The nanobody covered a mostly helical patch on a bacterial DUF6953 family protein, where aromatic and aliphatic side chains lay among glutamates and arginines, with short strands alongside.

Target sequence: MTTAAVAEWMLAQVRERGMLEQEVAVYAIFRQFGAEFTYTNENGSPAIARPVLNAFKRLSGDEVVWSRADRSWRLREHYDRVGRQQE

Starting nanobody sequence: QVQLQESGGGLVQAGGSLKLSCTASGLTDFTILLGWFRQIARKKREFVASISGLGGKTNYLDSVKGRFIISRDDAKNTLYLQMNSLKPEDTAVYYCAAGTSSLNRRLEERYDYWGQGTQVTVSS

Predicted starting complex, target first:
């Protein structure tokens, strides 16, 4: 399943690099997997397709959090609040 | 291996225009940030402009806003800087640079790869 493959790739990047910036992820997904996994949002910026984000959320569970300040996914730390979104 | 090469520098009169190019090779799917820095004689290298990957989000040094236009052509792996309304204070060696994060994009520490520089001289 192609969306699952993109989600698995995203999790691998967070694990390998410690952090995955959203802007980096969109760029790499477009180049490696193709335009069908991205879209252009209302302000003209590229974004990751929602099916991929949903698959990534299910796959990564509690292991990964979203940092608003860094606009990035990273591994959960023991001091993080409950839930996916931090700061 | 990532290699960056600037071109298009030279001597120009104040009020004139010049277009710099930077040809890149060896960039990866993670090299989302391209930028221009300049070094004015006896000063630290300073940020001029940056452009991110897909979507092309730009950022400029305040003193060049409205005069300089950064662009990239991913098919040709080339970064450009169109410099208009040039002033003597724009005289510097201009460097292109590339990085893998767009956070703190004004800081030279975020750029892992650098060209050799091209001289721009603006006469009064």
């Amino acid at each position: 399943m192609t969306t699952a493959a993109v989600a698995e790739w995203m999790l691998a990047q967070v694990r390998e690099r410690g952090m995955l910036e959203q802007e980096v992820a969109v760029y790499a997904i477009f180049r490696q997997f193709g335009a069908e996994f991205t879209y252009t949002n209302e302000n003209g910026s590229p974004a990751i397709a929602r099916p991929v984000l949903n698959a990534f959320k299910r796959l990564s569970g509690d292991e990964v959090v979203w940092s608003r300040a860094d606009r990035s996914w990273r591994l959960r730390e023991h001091y993080d609040r409950v839930g996916r979104q931090q700061e | 291996q990532v290699q960056l090469q600037e071109s298009g520098g030279g001597l120009v009169q104040a009020g004139g225009s010049l277009k710099l190019s930077c040809t890149a090779s060896g960039l990866t799917d993670f090299t989302i940030l391209l930028g221009w820095f300049r070094q004015i004689a006896r000063k630290k290298r300073e940020f001029v402009a940056s452009i991110s990957g897909l979507g092309g989000k730009t950022n400029y040094l305040d003193s060049v806003k409205g005069r300089f236009i950064i662009s990239r052509d991913d098919a040709k792996n080339t970064l450009y800087l169109q410099m208009n309304s040039l002033k003597p204070e724009d005289t510097a060696v201009y460097y292109c640079a590339a990085g893998t994060s767009s956070l703190n994009r004004r800081l030279e520490e975020r750029y892992d790869y650098w060209g050799q520089g091209t001289q721009v001289t603006v006469s009064s």

All structures and binding outcomes here were computed, and none was measured. Residues are numbered sequentially along each chain, without an antibody numbering scheme. Each mutant was made from the incumbent, the best design up to that point, and compared with it.

L33Y changed a CDR1 leucine that had no steady contact with the target. Predicted affinity decreased relative to the incumbent. The mutant could not be placed reliably, and the contacts offered no explanation, though tyrosine may have disturbed the nanobody's own packing.

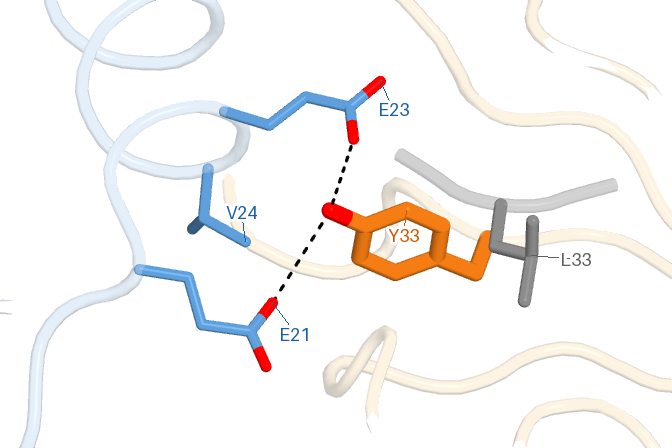
L33Y is shown near target E21, E23 and V24, with the old side chain gray, the new one orange and target residues blue. In every panel, a dashed line is a polar contact in that particular model; some don't hold up in repeat predictions, and the text doesn't count them.

T100D replaced a CDR3 threonine that only grazed target V24. The mutant showed a loss in predicted affinity. No dependable binding mode emerged, perhaps because the position needed threonine's particular combination of shape and neutral hydroxyl.

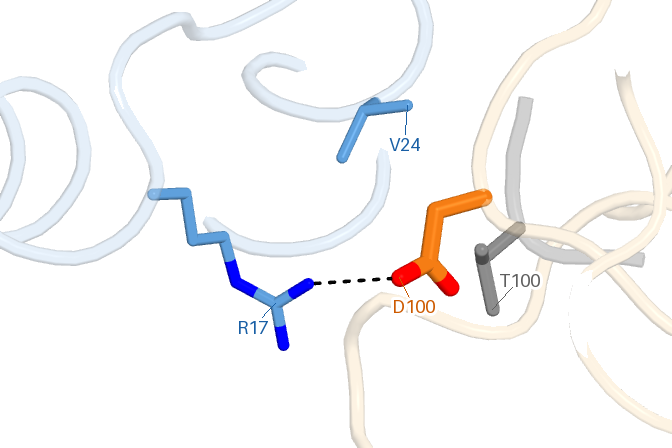
T100D is shown with target R17 and V24.

G53M added a side chain in CDR2, where glycine had scarcely reached target Y27. The substitution was predicted to help binding and was carried forward. M53 packed against Y27, while binder L54 exchanged its contact with target F30 for one with E23. Flexible methionine probably filled vacant space beside the tyrosine ring.

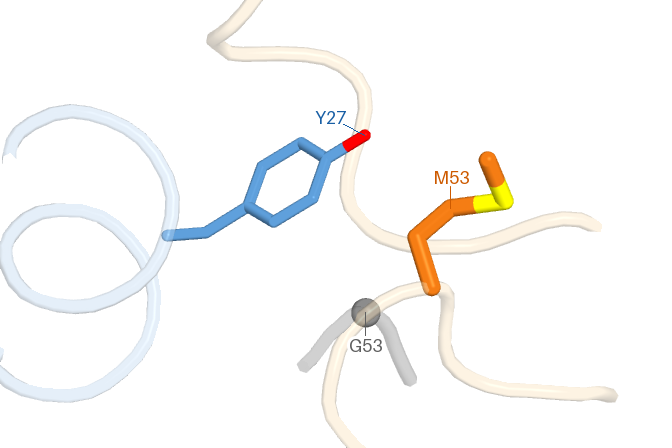
G53M is shown with target Y27.

F30L altered the CDR1 phenylalanine that lay against target W9, R17, V24 and A28. Predicted affinity fell sharply. The model found no convincing placement, suggesting that hydrophobicity alone could not replace a broad, flat ring in this pocket.

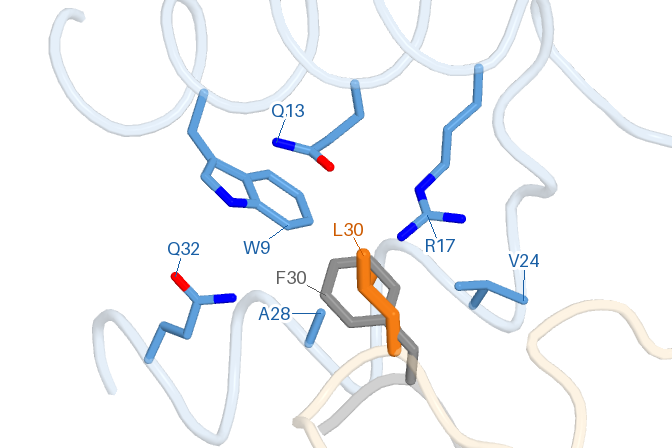
F30L is shown with target W9, R17, V24 and A28.

S102A removed a CDR3 hydroxyl from a serine that hydrogen-bonded to target E23 and, through its backbone, to E21. The mutant showed rough parity in predicted affinity, so the incumbent stayed. Alanine kept the backbone bond but lost the bond to E23. Binder R105 formed a salt bridge with target E23 and binder D29 a hydrogen bond with Q32, while binder F30 and I32 lost packing on A28 and E23, respectively. The hydroxyl appeared dispensable, possibly because R105 compensated.

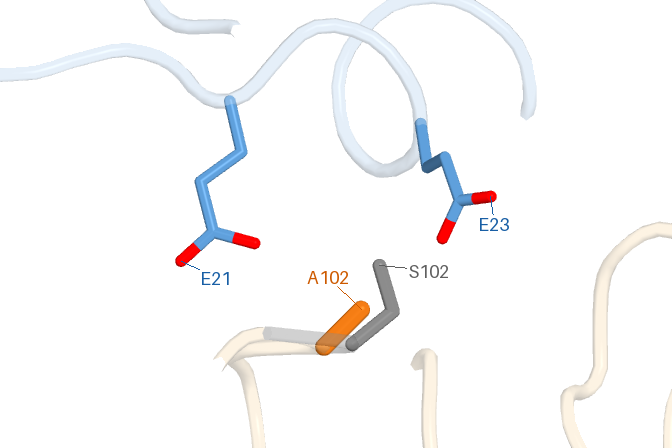
S102A is shown with target E21 and E23.

S101G removed the CDR3 side chain at a position hydrogen-bonded to target E21. This was predicted to hinder binding severely. The complex became uncertain, plausibly because the loop had lost a polar anchor.

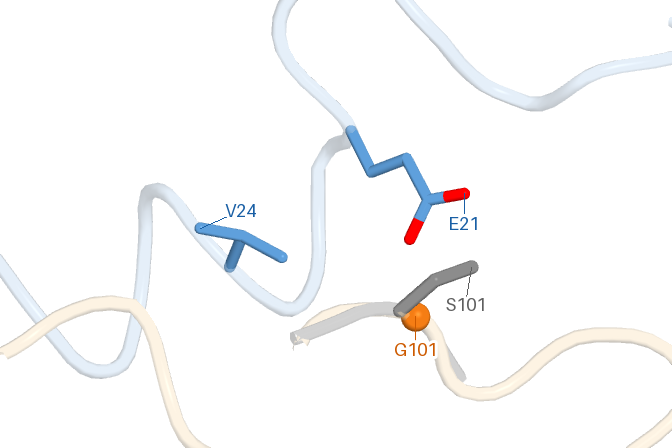
S101G is shown with target E21 and V24.

D29F replaced the CDR1 aspartate that rested on target R31 and Q32 and formed a salt bridge with R31. Computed affinity dropped steeply. No trustworthy arrangement remained, probably because a bulky neutral ring could not supply the charge pairing.

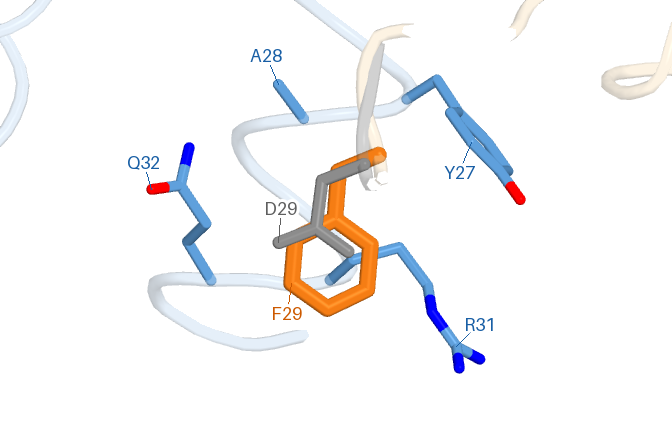
D29F is shown with target A28, R31 and Q32.

M53F exchanged the CDR2 methionine lying against target Y27 for an aromatic residue. A large loss in affinity was predicted. The mutant lacked a reliable binding mode, suggesting that the space accepted a slender, adaptable chain but not a rigid ring.

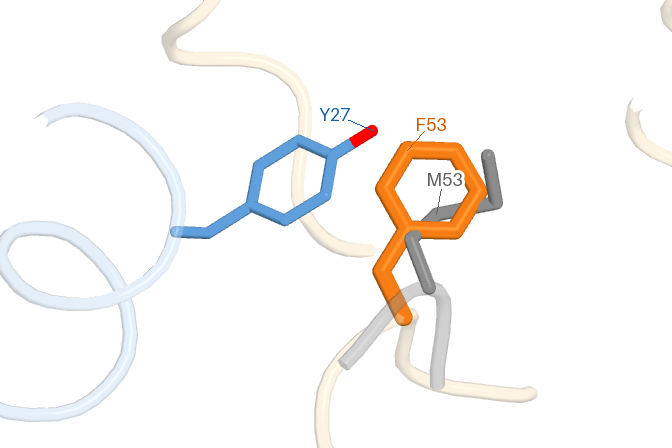
M53F is shown with target Y27.

F30S put a small polar residue in place of the binder ring contacting target W9, R17, V24 and A28. It was predicted to impair binding greatly. The nanobody's position was left unresolved, and, as with leucine, the likely cause was an inadequately filled pocket.

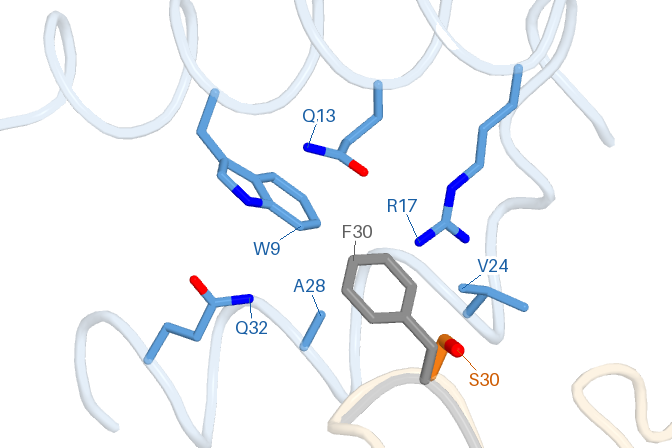
F30S is shown with target W9, R17, V24 and A28.

L103R changed a CDR3 leucine that packed against target E21 and D70. Predicted affinity increased, and the mutant became the incumbent. Arginine kept the E21 packing, touched target R71 and hydrogen-bonded to the backbone of A69 and D70. Binder L54 also moved from target E23 back to F30. Arginine's reach and hydrogen-bond donors apparently outweighed the nearby positive charge of R71.

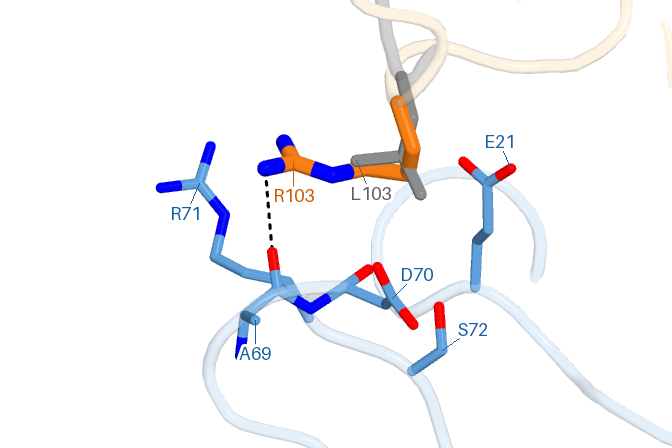
L103R is shown with target E21, A69, D70 and R71.

T31Q lengthened a CDR1 residue that had only brushed target Y27. The mutant showed a marked loss in predicted affinity. Its placement was unreliable, which so faint a contact did not explain; threonine may have supported the loop's shape.

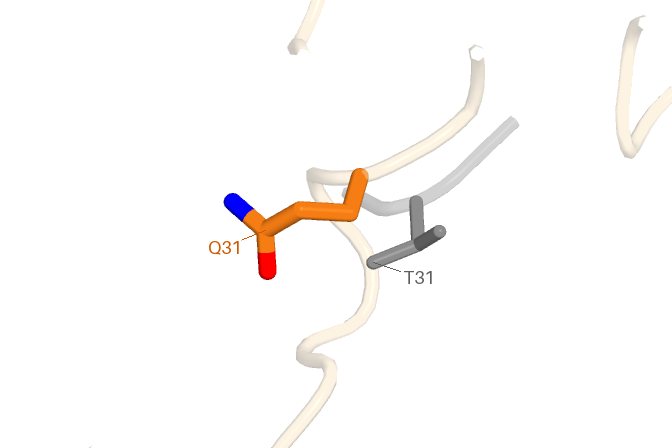
T31Q is shown with no target residue close enough to draw.

T100V swapped a hydroxyl for a methyl group on the CDR3 threonine skimming target V24. This was predicted to hinder binding strongly. The model settled on no clear complex. Since valine resembles threonine in shape, the hydroxyl may have had a role within the nanobody that neither valine nor aspartate could fill.

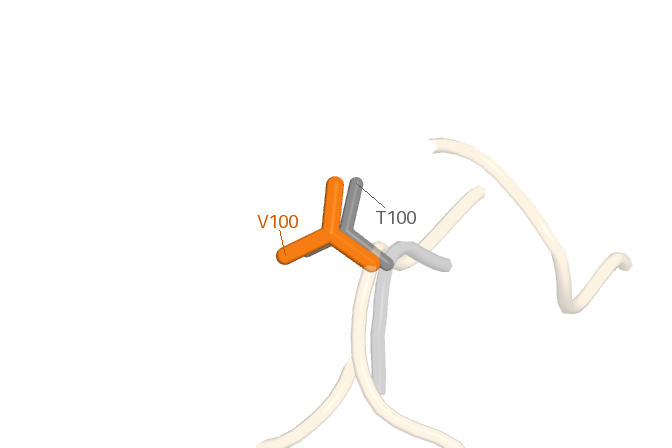
T100V is shown with no target residue near enough to include.

S101Y placed a large aromatic residue where the binder's serine hydrogen-bonded to target E21. Modelled affinity decreased greatly. No credible binding mode was found. Together with the glycine result, this suggested a need for a hydroxyl held close to the backbone.

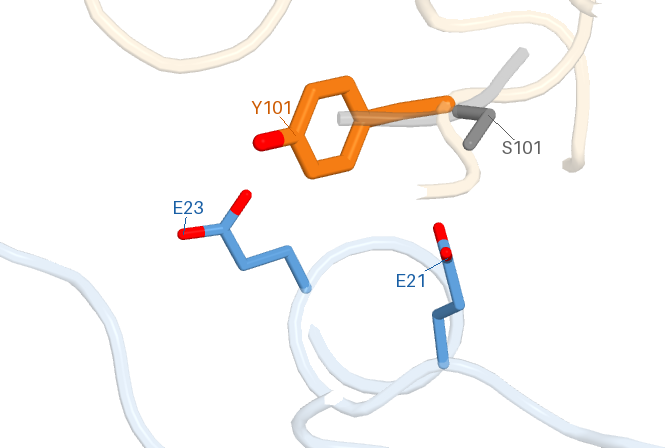
S101Y is shown with target E21 and E23.

L54M replaced the CDR2 leucine nestled against target V26, Y27, F30 and P46. The mutant showed a gain in predicted affinity and became the incumbent. Methionine preserved those contacts and added target T38, so its longer, unbranched chain probably reached further across this largely hydrophobic surface.

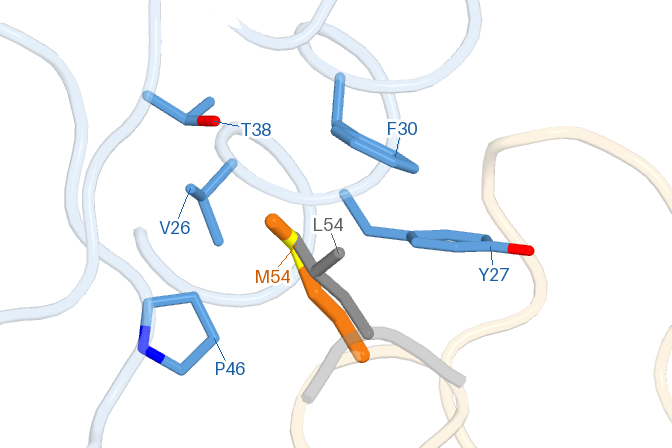
L54M is shown with target V26, Y27, F30, T38 and P46.

T100V was then made in the M54 background, where binder T100 still only grazed target V24. It was predicted to hinder binding, though less severely than before. Valine touched V24 just as lightly, while binder R103 gained packing and a salt bridge with target D70, and binder R105 paired with E23. These added contacts did not explain the loss, which again hinted at an internal role for the hydroxyl.

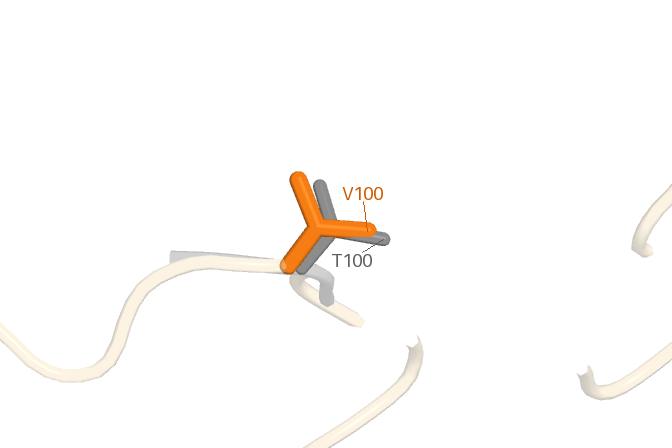
T100V is shown in the M54 background, with no target residue close enough to draw.

S102P replaced the CDR3 serine that now hydrogen-bonded to both target E21 and E23, including a backbone bond to E21. Predicted affinity decreased. Proline packed against both glutamates but bonded to neither. Binder R103 lost its E21 packing, although it gained a salt bridge with target D70, as did binder R105 with E23. Since alanine had been tolerated, the likely cause was proline's missing backbone NH or its constraint on the loop.

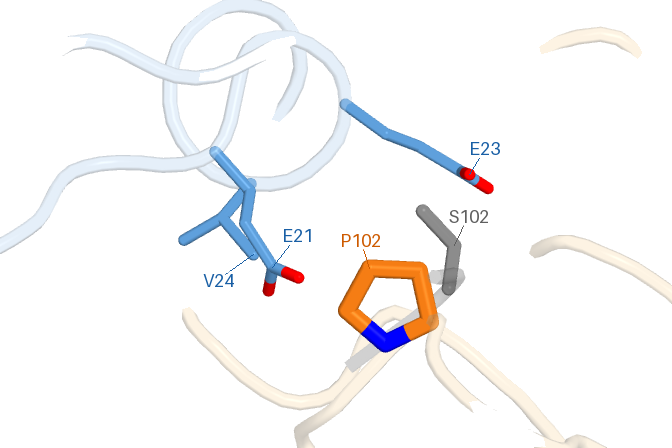
S102P is shown with target E21, E23 and V24.

The best design overall carried G53M/L54M/L103R. It was predicted to bind far better than the starting nanobody, although confidence in its modelled interface was only moderate.

Final nanobody sequence: QVQLQESGGGLVQAGGSLKLSCTASGLTDFTILLGWFRQIARKKREFVASISMMGGKTNYLDSVKGRFIISRDDAKNTLYLQMNSLKPEDTAVYYCAAGTSSRNRRLEERYDYWGQGTQVTVSS

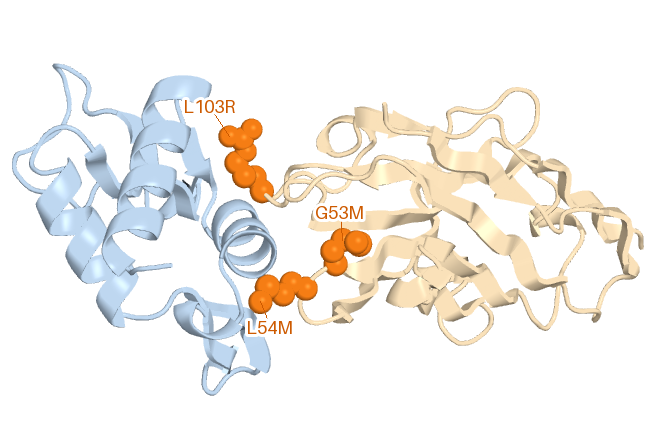
The final complex is shown with the target pale blue, the binder pale orange and the side chains that differ from the start as orange spheres.

For this target, the predictions favored hydrophobic packing from CDR1 and CDR2, flanked by specific polar contacts. In CDR1, they favored phenylalanine at binder position 30 against target W9, R17, V24 and A28, and aspartate at 29 paired with target R31. Binder I32 also packed against target E23, V24 and Y27, but was never varied. In CDR2, they favored flexible methionines at 53, against target Y27, and at 54, spanning target V26, Y27, F30, T38 and P46.

In CDR3, the predictions favored serine at 101 and a free backbone NH at 102, both directed toward target E21. Arginine was preferred to leucine at 103, although only its E21 packing persisted in the final model. The substitutions to avoid were aromatic rings at binder positions 29, 53 and 101, smaller residues at 30, glycine at 101 and proline at 102. Binder T31, L33 and T100 were best left alone: they made little or no contact with the target, yet every replacement tried lowered predicted affinity.